The target was an SMP-LTD domain-containing protein from Pentapetalae, and the sequence used may be a single domain of it. Its site combined a largely hydrophobic surface, formed by helices, strands and loops, with an exposed strand edge bearing acidic side chains.

Target sequence: MNNIHVDWLNKFLEHMWPYLDKAICKTTKNIAKPIIAEQIPKYKIESVEFEALTLGSLPPTFYGMKVYVTDEKELIMEPALKWAGNPNVTVAVKAYGLKATVQVVDLQVFASP

The starting design was a 64-residue minibinder: GPEEAMRRILRAVARSIRKEVVEAFAENFGDYEVLEVDEDDDEVVVRVKVRDGPVVVLRLRSSQ

Predicted starting complex, target first:
Amino acid sequence: MNNIHVDWLNKFLEHMWPYLDKAICKTTKNIAKPIIAEQIPKYKIESVEFEALTLGSLPPTFYGMKVYVTDEKELIMEPALKWAGNPNVTVAVKAYGLKATVQVVDLQVFASP
Amino acid sequence: GPEEAMRRILRAVARSIRKEVVEAFAENFGDYEVLEVDEDDDEVVVRVKVRDGPVVVLRLRSSQ
Repeated sequence: MNNIHVDWLNKFLEHMWPYLDKAICKTTKNIAKPIIAEQIPKYKIESVEFEALTLGSLPPTFYGMKVYVTDEKELIMEPALKWAGNPNVTVAVKAYGLKATVQVVDLQVFASP
Repeated sequence: GPEEAMRRILRAVARSIRKEVVEAFAENFGDYEVLEVDEDDDEVVVRVKVRDGPVVVLRLRSSQ
């Protein structure tokens, strides 16, 4: 039971992170398009484009794990996960012949038992 | 408004990070099989069957 080490998990996650970053960004773009489209009729926006969309080089880190067994013989594992990464999300908005760039700051993700 | 739309997008990113991390974690256990993946804005739960062992529930919850 105690053979799972958070350091090993963090090394694995660091190795996989470039691939997870790409997958997450693809999903994010698909979700964001309809949300952005909802705004276009309200603000006379000509176009919305992602100039940069990456989650950055800093992967999430596991910093703890709660492990217990239920009466029904299920093993419950509840990792504590923190991500305070260095994302680069830059959205270019064109309206009225002008271009403005919006950048996301302070994106954090937490999970705990 | 535009501020609310941005918050919705950022929440979706956080949910996707949790989902992808938990799925990568589950897929790299040794001899096991993914039985079920459940996810929403607050948590991801992956249920796996470890060969000759218990059902393992991997739960990644959003915290306050």

The binder's first helix lay along the hydrophobic surface, while its third strand paired with the target's strand through backbone hydrogen bonds to L75 and M77. Binder arginines formed salt bridges with target E38, E74 and E78. All structures and changes in binding described here were computed, and none was confirmed by measurement. Every edit refers to a binder residue.

The first trial was S16W+F29L, both in the helix. S16 grazed target I24 and T27, and F29 rested on target M77. Following these edits, the binder was predicted to bind more weakly than the starting design, which was kept. The variant could not be placed reliably. Tryptophan may have been too bulky beside the target helix, or leucine too small to replace the ring against M77.

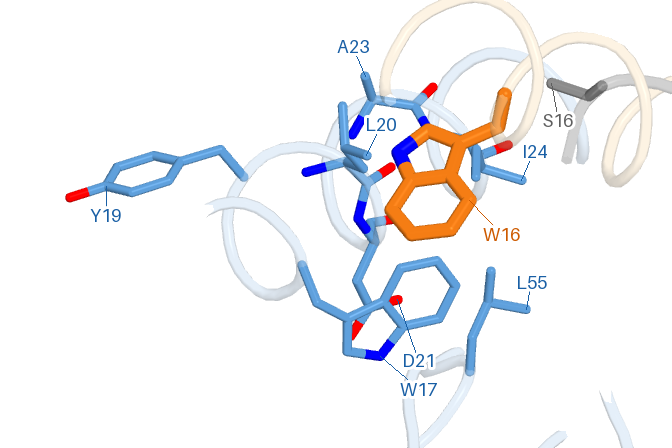
S16W overlaid on the earlier pose near target L20, A23 and I24, with the old side chain gray, the new one orange and target residues blue. Each close-up shows one of several predicted models, with close polar atoms joined by dashes; the text follows the consensus of the predictions, so the two can differ.

Trial 2 was P2S+L60Y. P2, at the start of the helix, touched target Y43, while L60, in the third strand, sat against target P79, L81 and A111. If tested, this variant should come out behind the starting design, and it was dropped. No dependable pose emerged. A rigid ring with a hydroxyl may have suited that nonpolar patch poorly, though losing the proline could also have mattered.

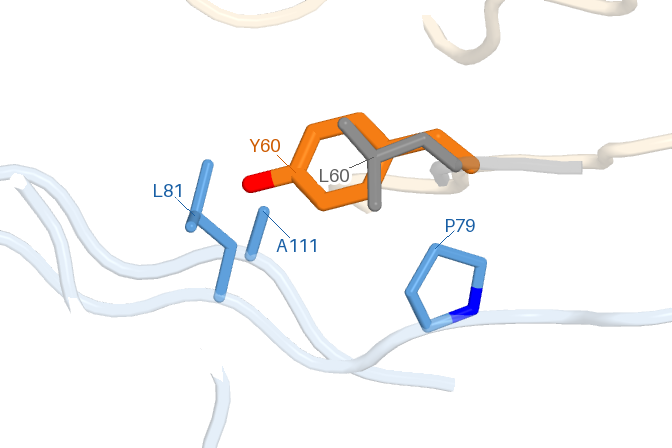
L60Y with target P79, L81 and A111.

Trial 3 was S16L+N28L. S16 made only its light contact with target I24 and T27, and N28, further along the helix, had no consistent partner. The variant behaved in the predictions as a greatly improved binder and became the best design so far. L16 settled against target I24 and T27, and L28 reached target W8 and F12. Binder S63 also gained side-chain contact and a backbone hydrogen bond with target F110. Replacing small polar residues with helix-friendly leucines probably buried more hydrophobic surface, though neither edit could be credited alone. Leucine may also have fitted position 16 more easily than tryptophan.

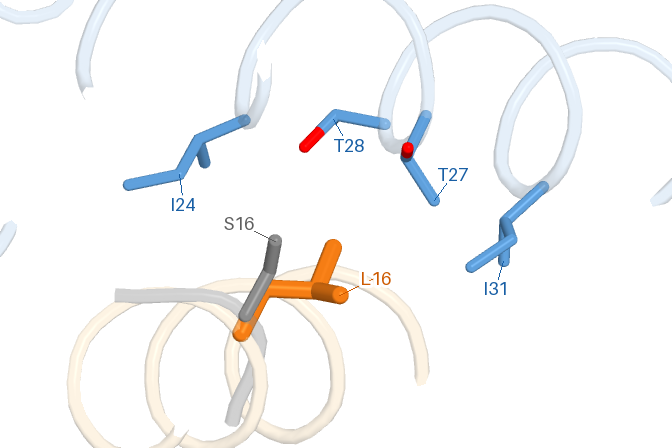
S16L with target I24, T27, T28 and I31.

Trial 4 was F25A+R61S. In the helix, F25 lay against target L9, M65 and M77. In the third strand, R61 made a salt bridge with target E78 and a backbone hydrogen bond with target S112. Following these edits, the modelled complex showed impaired binding, and they were discarded. A25 made no lasting contact, S61 kept only the backbone bond, and binder S63 lost hold of target F110 and A111. Lost hydrophobic packing, the missing charge pair or both could explain the decline.

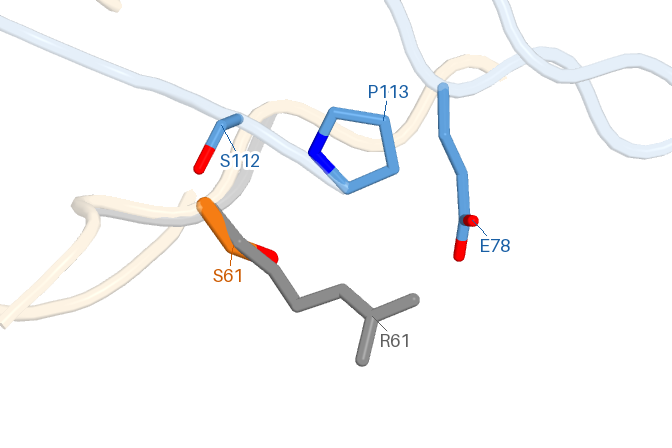
R61S with target E78, S112 and P113.

Trial 5 was R47L+R59D. R47, in the second strand, formed a salt bridge with target E74. R59, in the third, lay against target E78, paired with its charge and bonded to the backbone of target M77. I read the prediction as a large loss for binding, and neither edit was kept. The binder had no trustworthy placement. Removing both positive charges and putting an aspartate beside E78 plausibly turned attraction into repulsion.

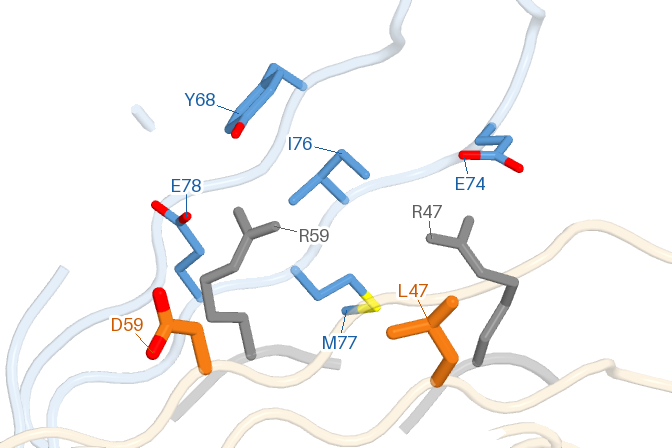
R47L+R59D overlaid on the earlier pose near target E74, I76 and E78.

Trial 6 was I9Q+F29W. In the helix, I9 nestled among target A32, I35 and I36, and F29 rested on target M77. With these edits, the binder was expected to bind far more weakly, so both were rejected. Its pose was uncertain. Glutamine would bring a polar amide into a hydrophobic contact, and tryptophan might crowd M77. Both replacements of F29 had now accompanied a loss, but neither had been tried alone.

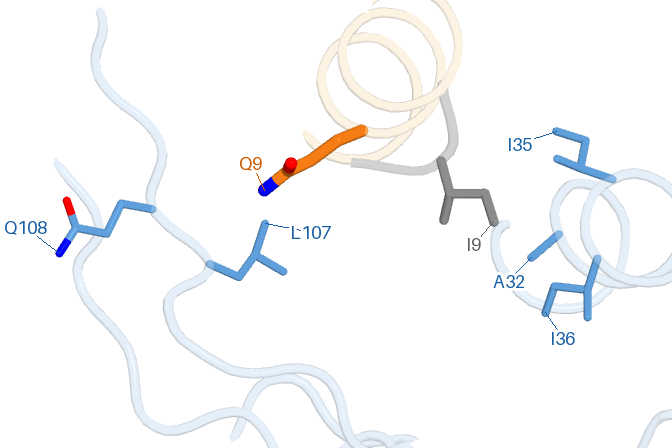
I9Q overlaid on the earlier pose near target A32, I35 and I36.

Trial 7 was F25L alone, changing the ring that contacted target L9, M65 and M77. In a test, this variant should come out ahead of the best design so far, and it took that place. The pose shifted, L25 met target F62 instead, and binder L60 lost contact with target L81. The gain belonged to this edit, although the contacts did not fully explain it. Leucine perhaps let the helix seat better than phenylalanine did, while still reaching the target as alanine had not.

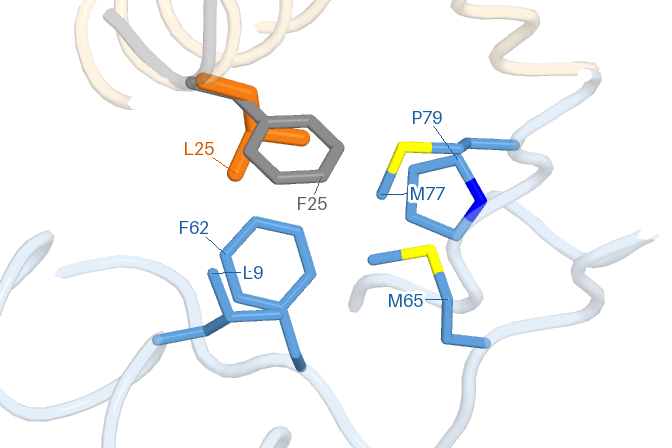
F25L with target L9, F62, M65 and M77.

Trial 8 was V22L+L60M. V22, in the helix, had no regular target contact, and L60 by now touched only target A111. The variant was modelled as an improved binder, and both edits were carried forward. The pose shifted again, with L22 reaching target P79 and M60 lying against P79 and L81. Longer nonpolar side chains probably closed a gap over this patch, where flexible methionine could adapt more readily than tyrosine. Their separate contributions remained unknown.

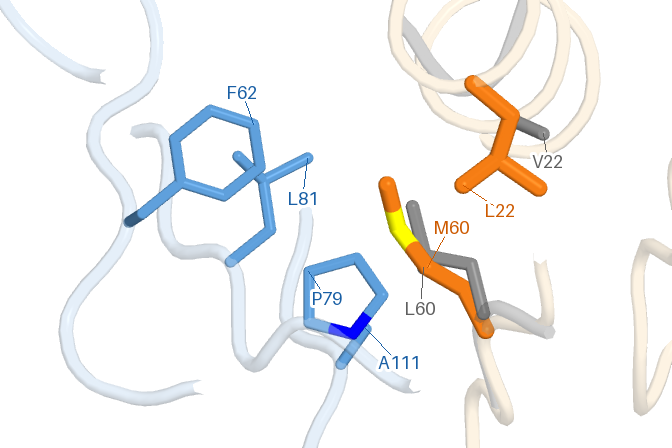
V22L+L60M with target F62, P79, L81 and A111.

Trial 9 was I9F+E20M, both in the helix. I9 contacted target A32 and I35, and E20 leaned on target I24. Following these edits, the complex was predicted to show severely impaired binding, and they were set aside. No convincing pose was found. Together with the I9Q variant, this suggested that position 9 needed a compact shape as well as hydrophobicity, although E20M could have been responsible here.

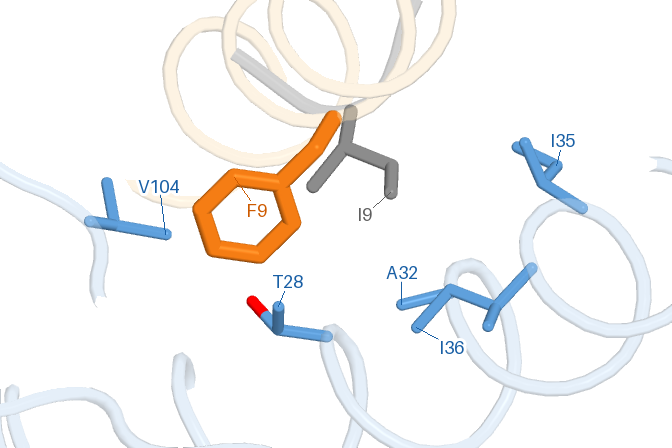
I9F overlaid on the earlier pose near target A32, I35 and I36.

Trial 10 was R18Y+S63T. R18, in the helix, no longer had a steady partner, and S63, in the tail, just brushed target S112. To my eye, the computed result was a large loss for binding, so the best design so far stood. The binder adopted a different pose, with T63 touching target V105 and forming a backbone hydrogen bond with target Q103. Y18 found no stable contact. The new tail contacts apparently did not make up for leaving the earlier arrangement.

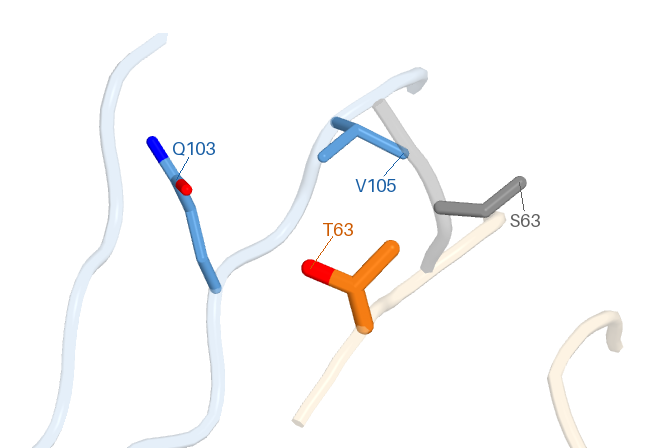
S63T near target Q103 and V105, with the old binder overlaid on the new pose.

Trial 11 was E4S+Q64N. Neither E4, early in the helix, nor the terminal Q64 engaged the target consistently. After these edits, the binder was predicted to bind much more weakly, and they were not retained. The new residues also lacked steady partners, but the pose shifted and binder V55 lost its packing against target E74. Direct contacts did not account for so large a drop. Serine may have made the helix less stable.

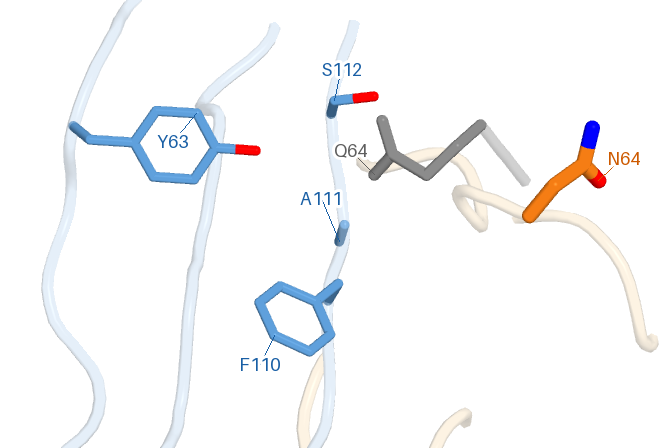
Q64N with target Y63, F110, A111 and S112.

Trial 12 was L10K alone, at a helix position that only skimmed target L107. If tested, it should come out about level with the best design so far, and it was not adopted. K10 lay along target V104 and L107 and hydrogen-bonded to the backbone of target V105. Binder V13 gained contact with L107, and binder R61 and S63 made backbone bonds to target S112 and F110, respectively. These additions brought no clear predicted benefit, perhaps because partly burying a charge offset them.

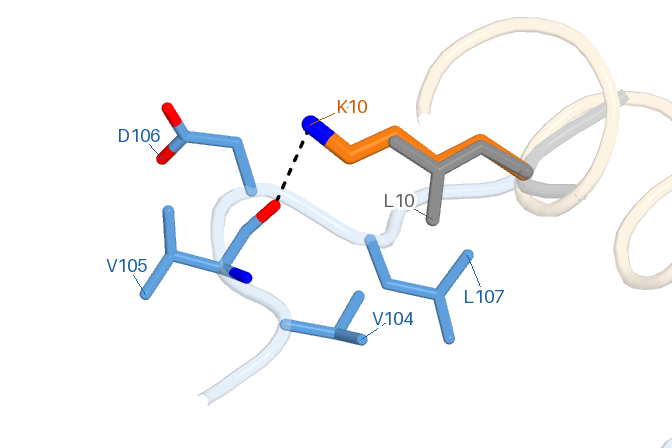
L10K with target V104, V105, D106 and L107.

Trial 13 was M6E+Q64N. M6, in the helix, made glancing contact with target V102, and Q64 had no lasting partner. Computationally, the variant behaved as a binder roughly equivalent to the best design so far, which stayed in place. E6 grazed target V104 and N64 remained free, while binder V13 touched target L107 and binder S63 bonded to the backbone of target F110. Both edited positions seemed peripheral. Since Q64N was tolerated here, the loss in trial 11 more likely came from E4S or from that combination.

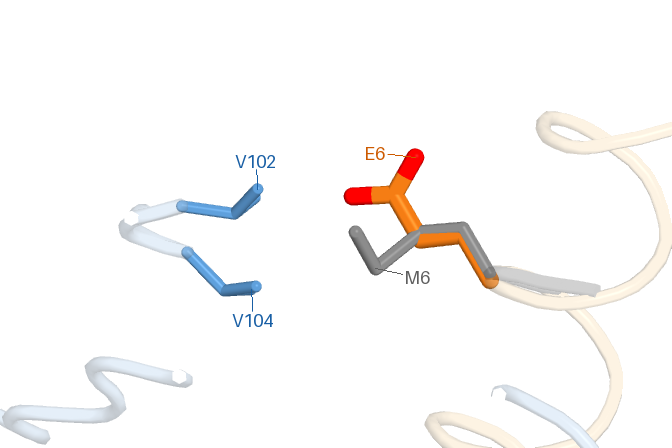
M6E with target V102 and V104.

Trial 14 was I17S+V55N. I17, midway along the helix, pressed against target L55 and W83. V55, in the third strand, touched target E74 and made a backbone hydrogen bond with target L75. With these edits, the modelled complex showed heavily impaired binding, and both were dropped. The variant could not be positioned with confidence. Serine would leave a hydrophobic contact unfilled, and asparagine favors strands less than valine does, so either could have done the damage.

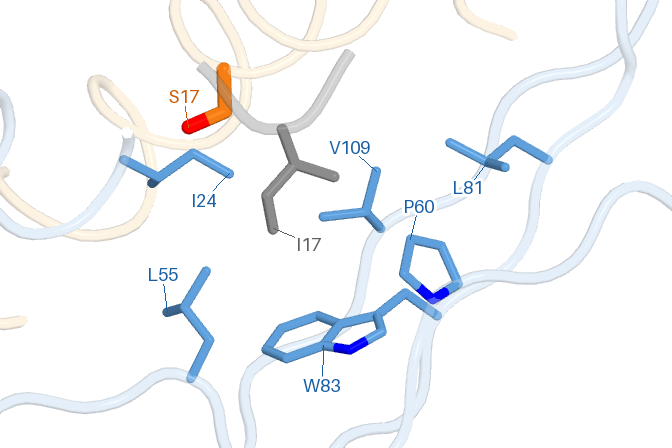
I17S overlaid on the earlier pose near target L55, L81 and W83.

Trial 15 was V56S+R59Q, both in the third strand. V56 sat against target L75 and M77, while R59 held its salt bridge to target E78 and its backbone bond to M77. As I see it, the prediction was a major loss for binding, and the pair was rejected. No reliable pose resulted. Serine would shed nonpolar packing, and glutamine cannot form a salt bridge. Both variants lacking R59 had fared badly, consistent with its charge mattering, though each carried another edit.

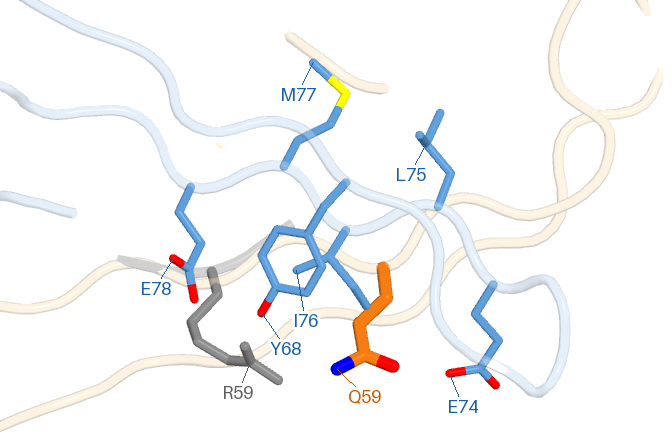
R59Q overlaid on the earlier pose near target I76, M77 and E78.

Trial 16 was R18P+L28M, both in the helix. R18 had no persistent target contact, whereas L28 lay against target W8 and F12. Following these edits, the binder was expected to bind far more weakly, and neither was kept. Its placement was unresolved. Proline in mid-helix removes a backbone hydrogen bond and tends to cause a kink, making it a likelier cause than the mild change to methionine. Still, the R18Y variant had also fared badly, so the arginine itself may have mattered.

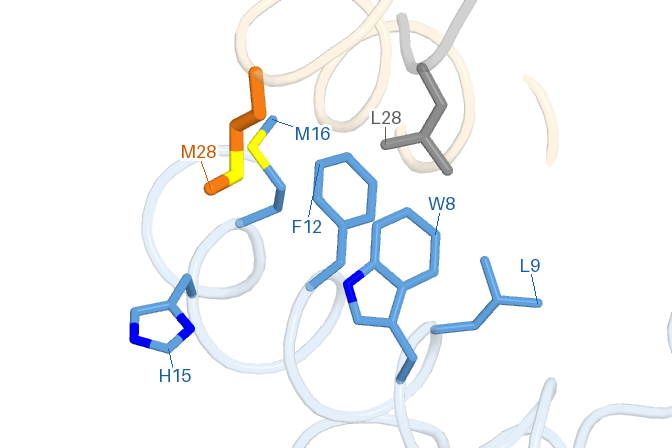
L28M overlaid on the earlier pose near target W8, L9 and F12.

Trial 17 was M6N+V57T. M6 lightly touched target V102. V57, in the third strand, contacted target E74 and I76 and made backbone hydrogen bonds with target L75 and M77. Were it tested, this variant should fall far behind the best design so far, and it was discarded. It gave no credible pose. Position 6 had accepted glutamate, which cast suspicion on threonine's hydroxyl beside I76. Asparagine is a poorer helix former than glutamate, however, so M6N could not be cleared.

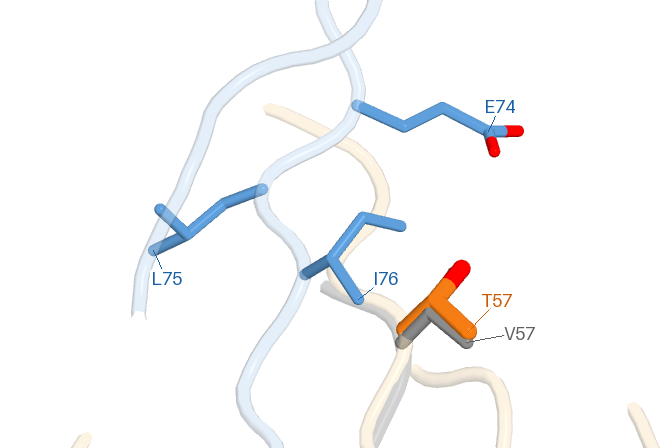
V57T overlaid on the earlier pose near target E74, L75 and I76.

Trial 18 was G1F+L22D. G1, at the binder's N-terminus, made slight contact with target Q39, and L22, in the helix, rested on target P79. The variant was predicted to be a badly compromised binder and was not carried forward. No well-defined pose emerged. Aspartate would place a charge against a nonpolar patch and weaken the helix, which seemed the likelier cause, though the added ring at position 1 was never examined alone.

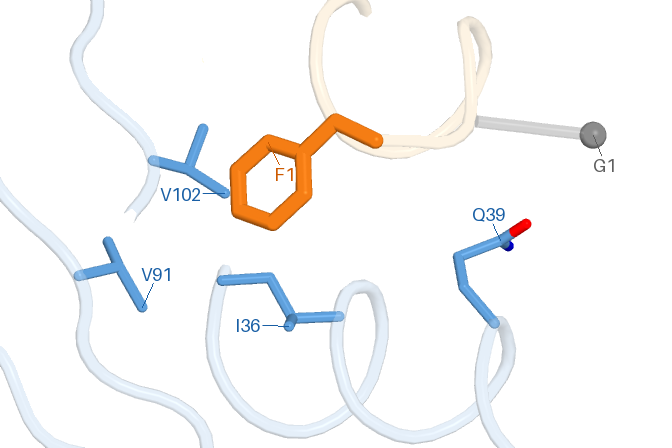
G1F overlaid on the earlier pose near target I36, Q39 and V102.

The best design overall came from trial 8 and carried S16L+V22L+F25L+N28L+L60M. It was predicted to bind far better than the starting design, with a confidently modelled interface.

Final sequence: GPEEAMRRILRAVARLIRKEVLEALAELFGDYEVLEVDEDDDEVVVRVKVRDGPVVVLRMRSSQ

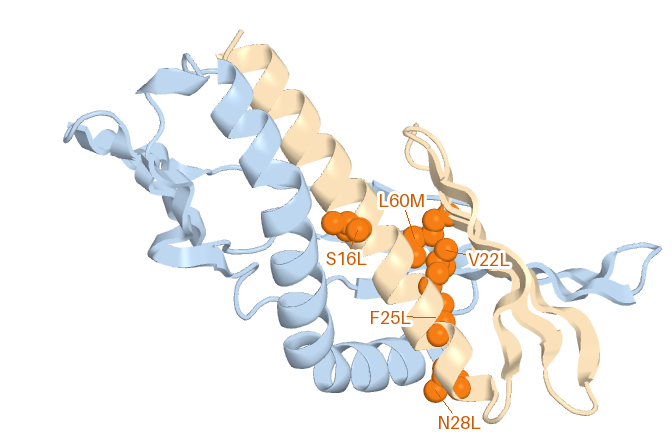
The whole final complex, with the target pale blue, the binder pale orange and side chains that differ from the start as orange spheres.

For this target, the predictions favored a continuous, mostly aliphatic helix face. Binder I9 met target A32 and I35, L16 met I24 and T27, I17 met L55 and W83, and V21 met L13, F62 and L81. Further along, binder L22 and M60 covered target P79, L28 reached W8 and F12, and F29 rested on M77. At binder position 25, leucine was preferred to phenylalanine, the only gain traced to a single edit.

The predictions also favored keeping the strand pairing, with valines at binder positions 55 to 57 along target E74 to M77, and arginines at 47, 59 and 61 facing target E74 and E78. Binder positions 6, 10 and 64 tolerated the particular swaps M6E, L10K and Q64N without clear benefit. The changes to avoid were large aromatics at 9, 16 or 60, polar residues at the hydrophobic contacts, loss of the strand arginines and proline within the helix. Those warnings all came from paired edits, so they are less certain for any one position.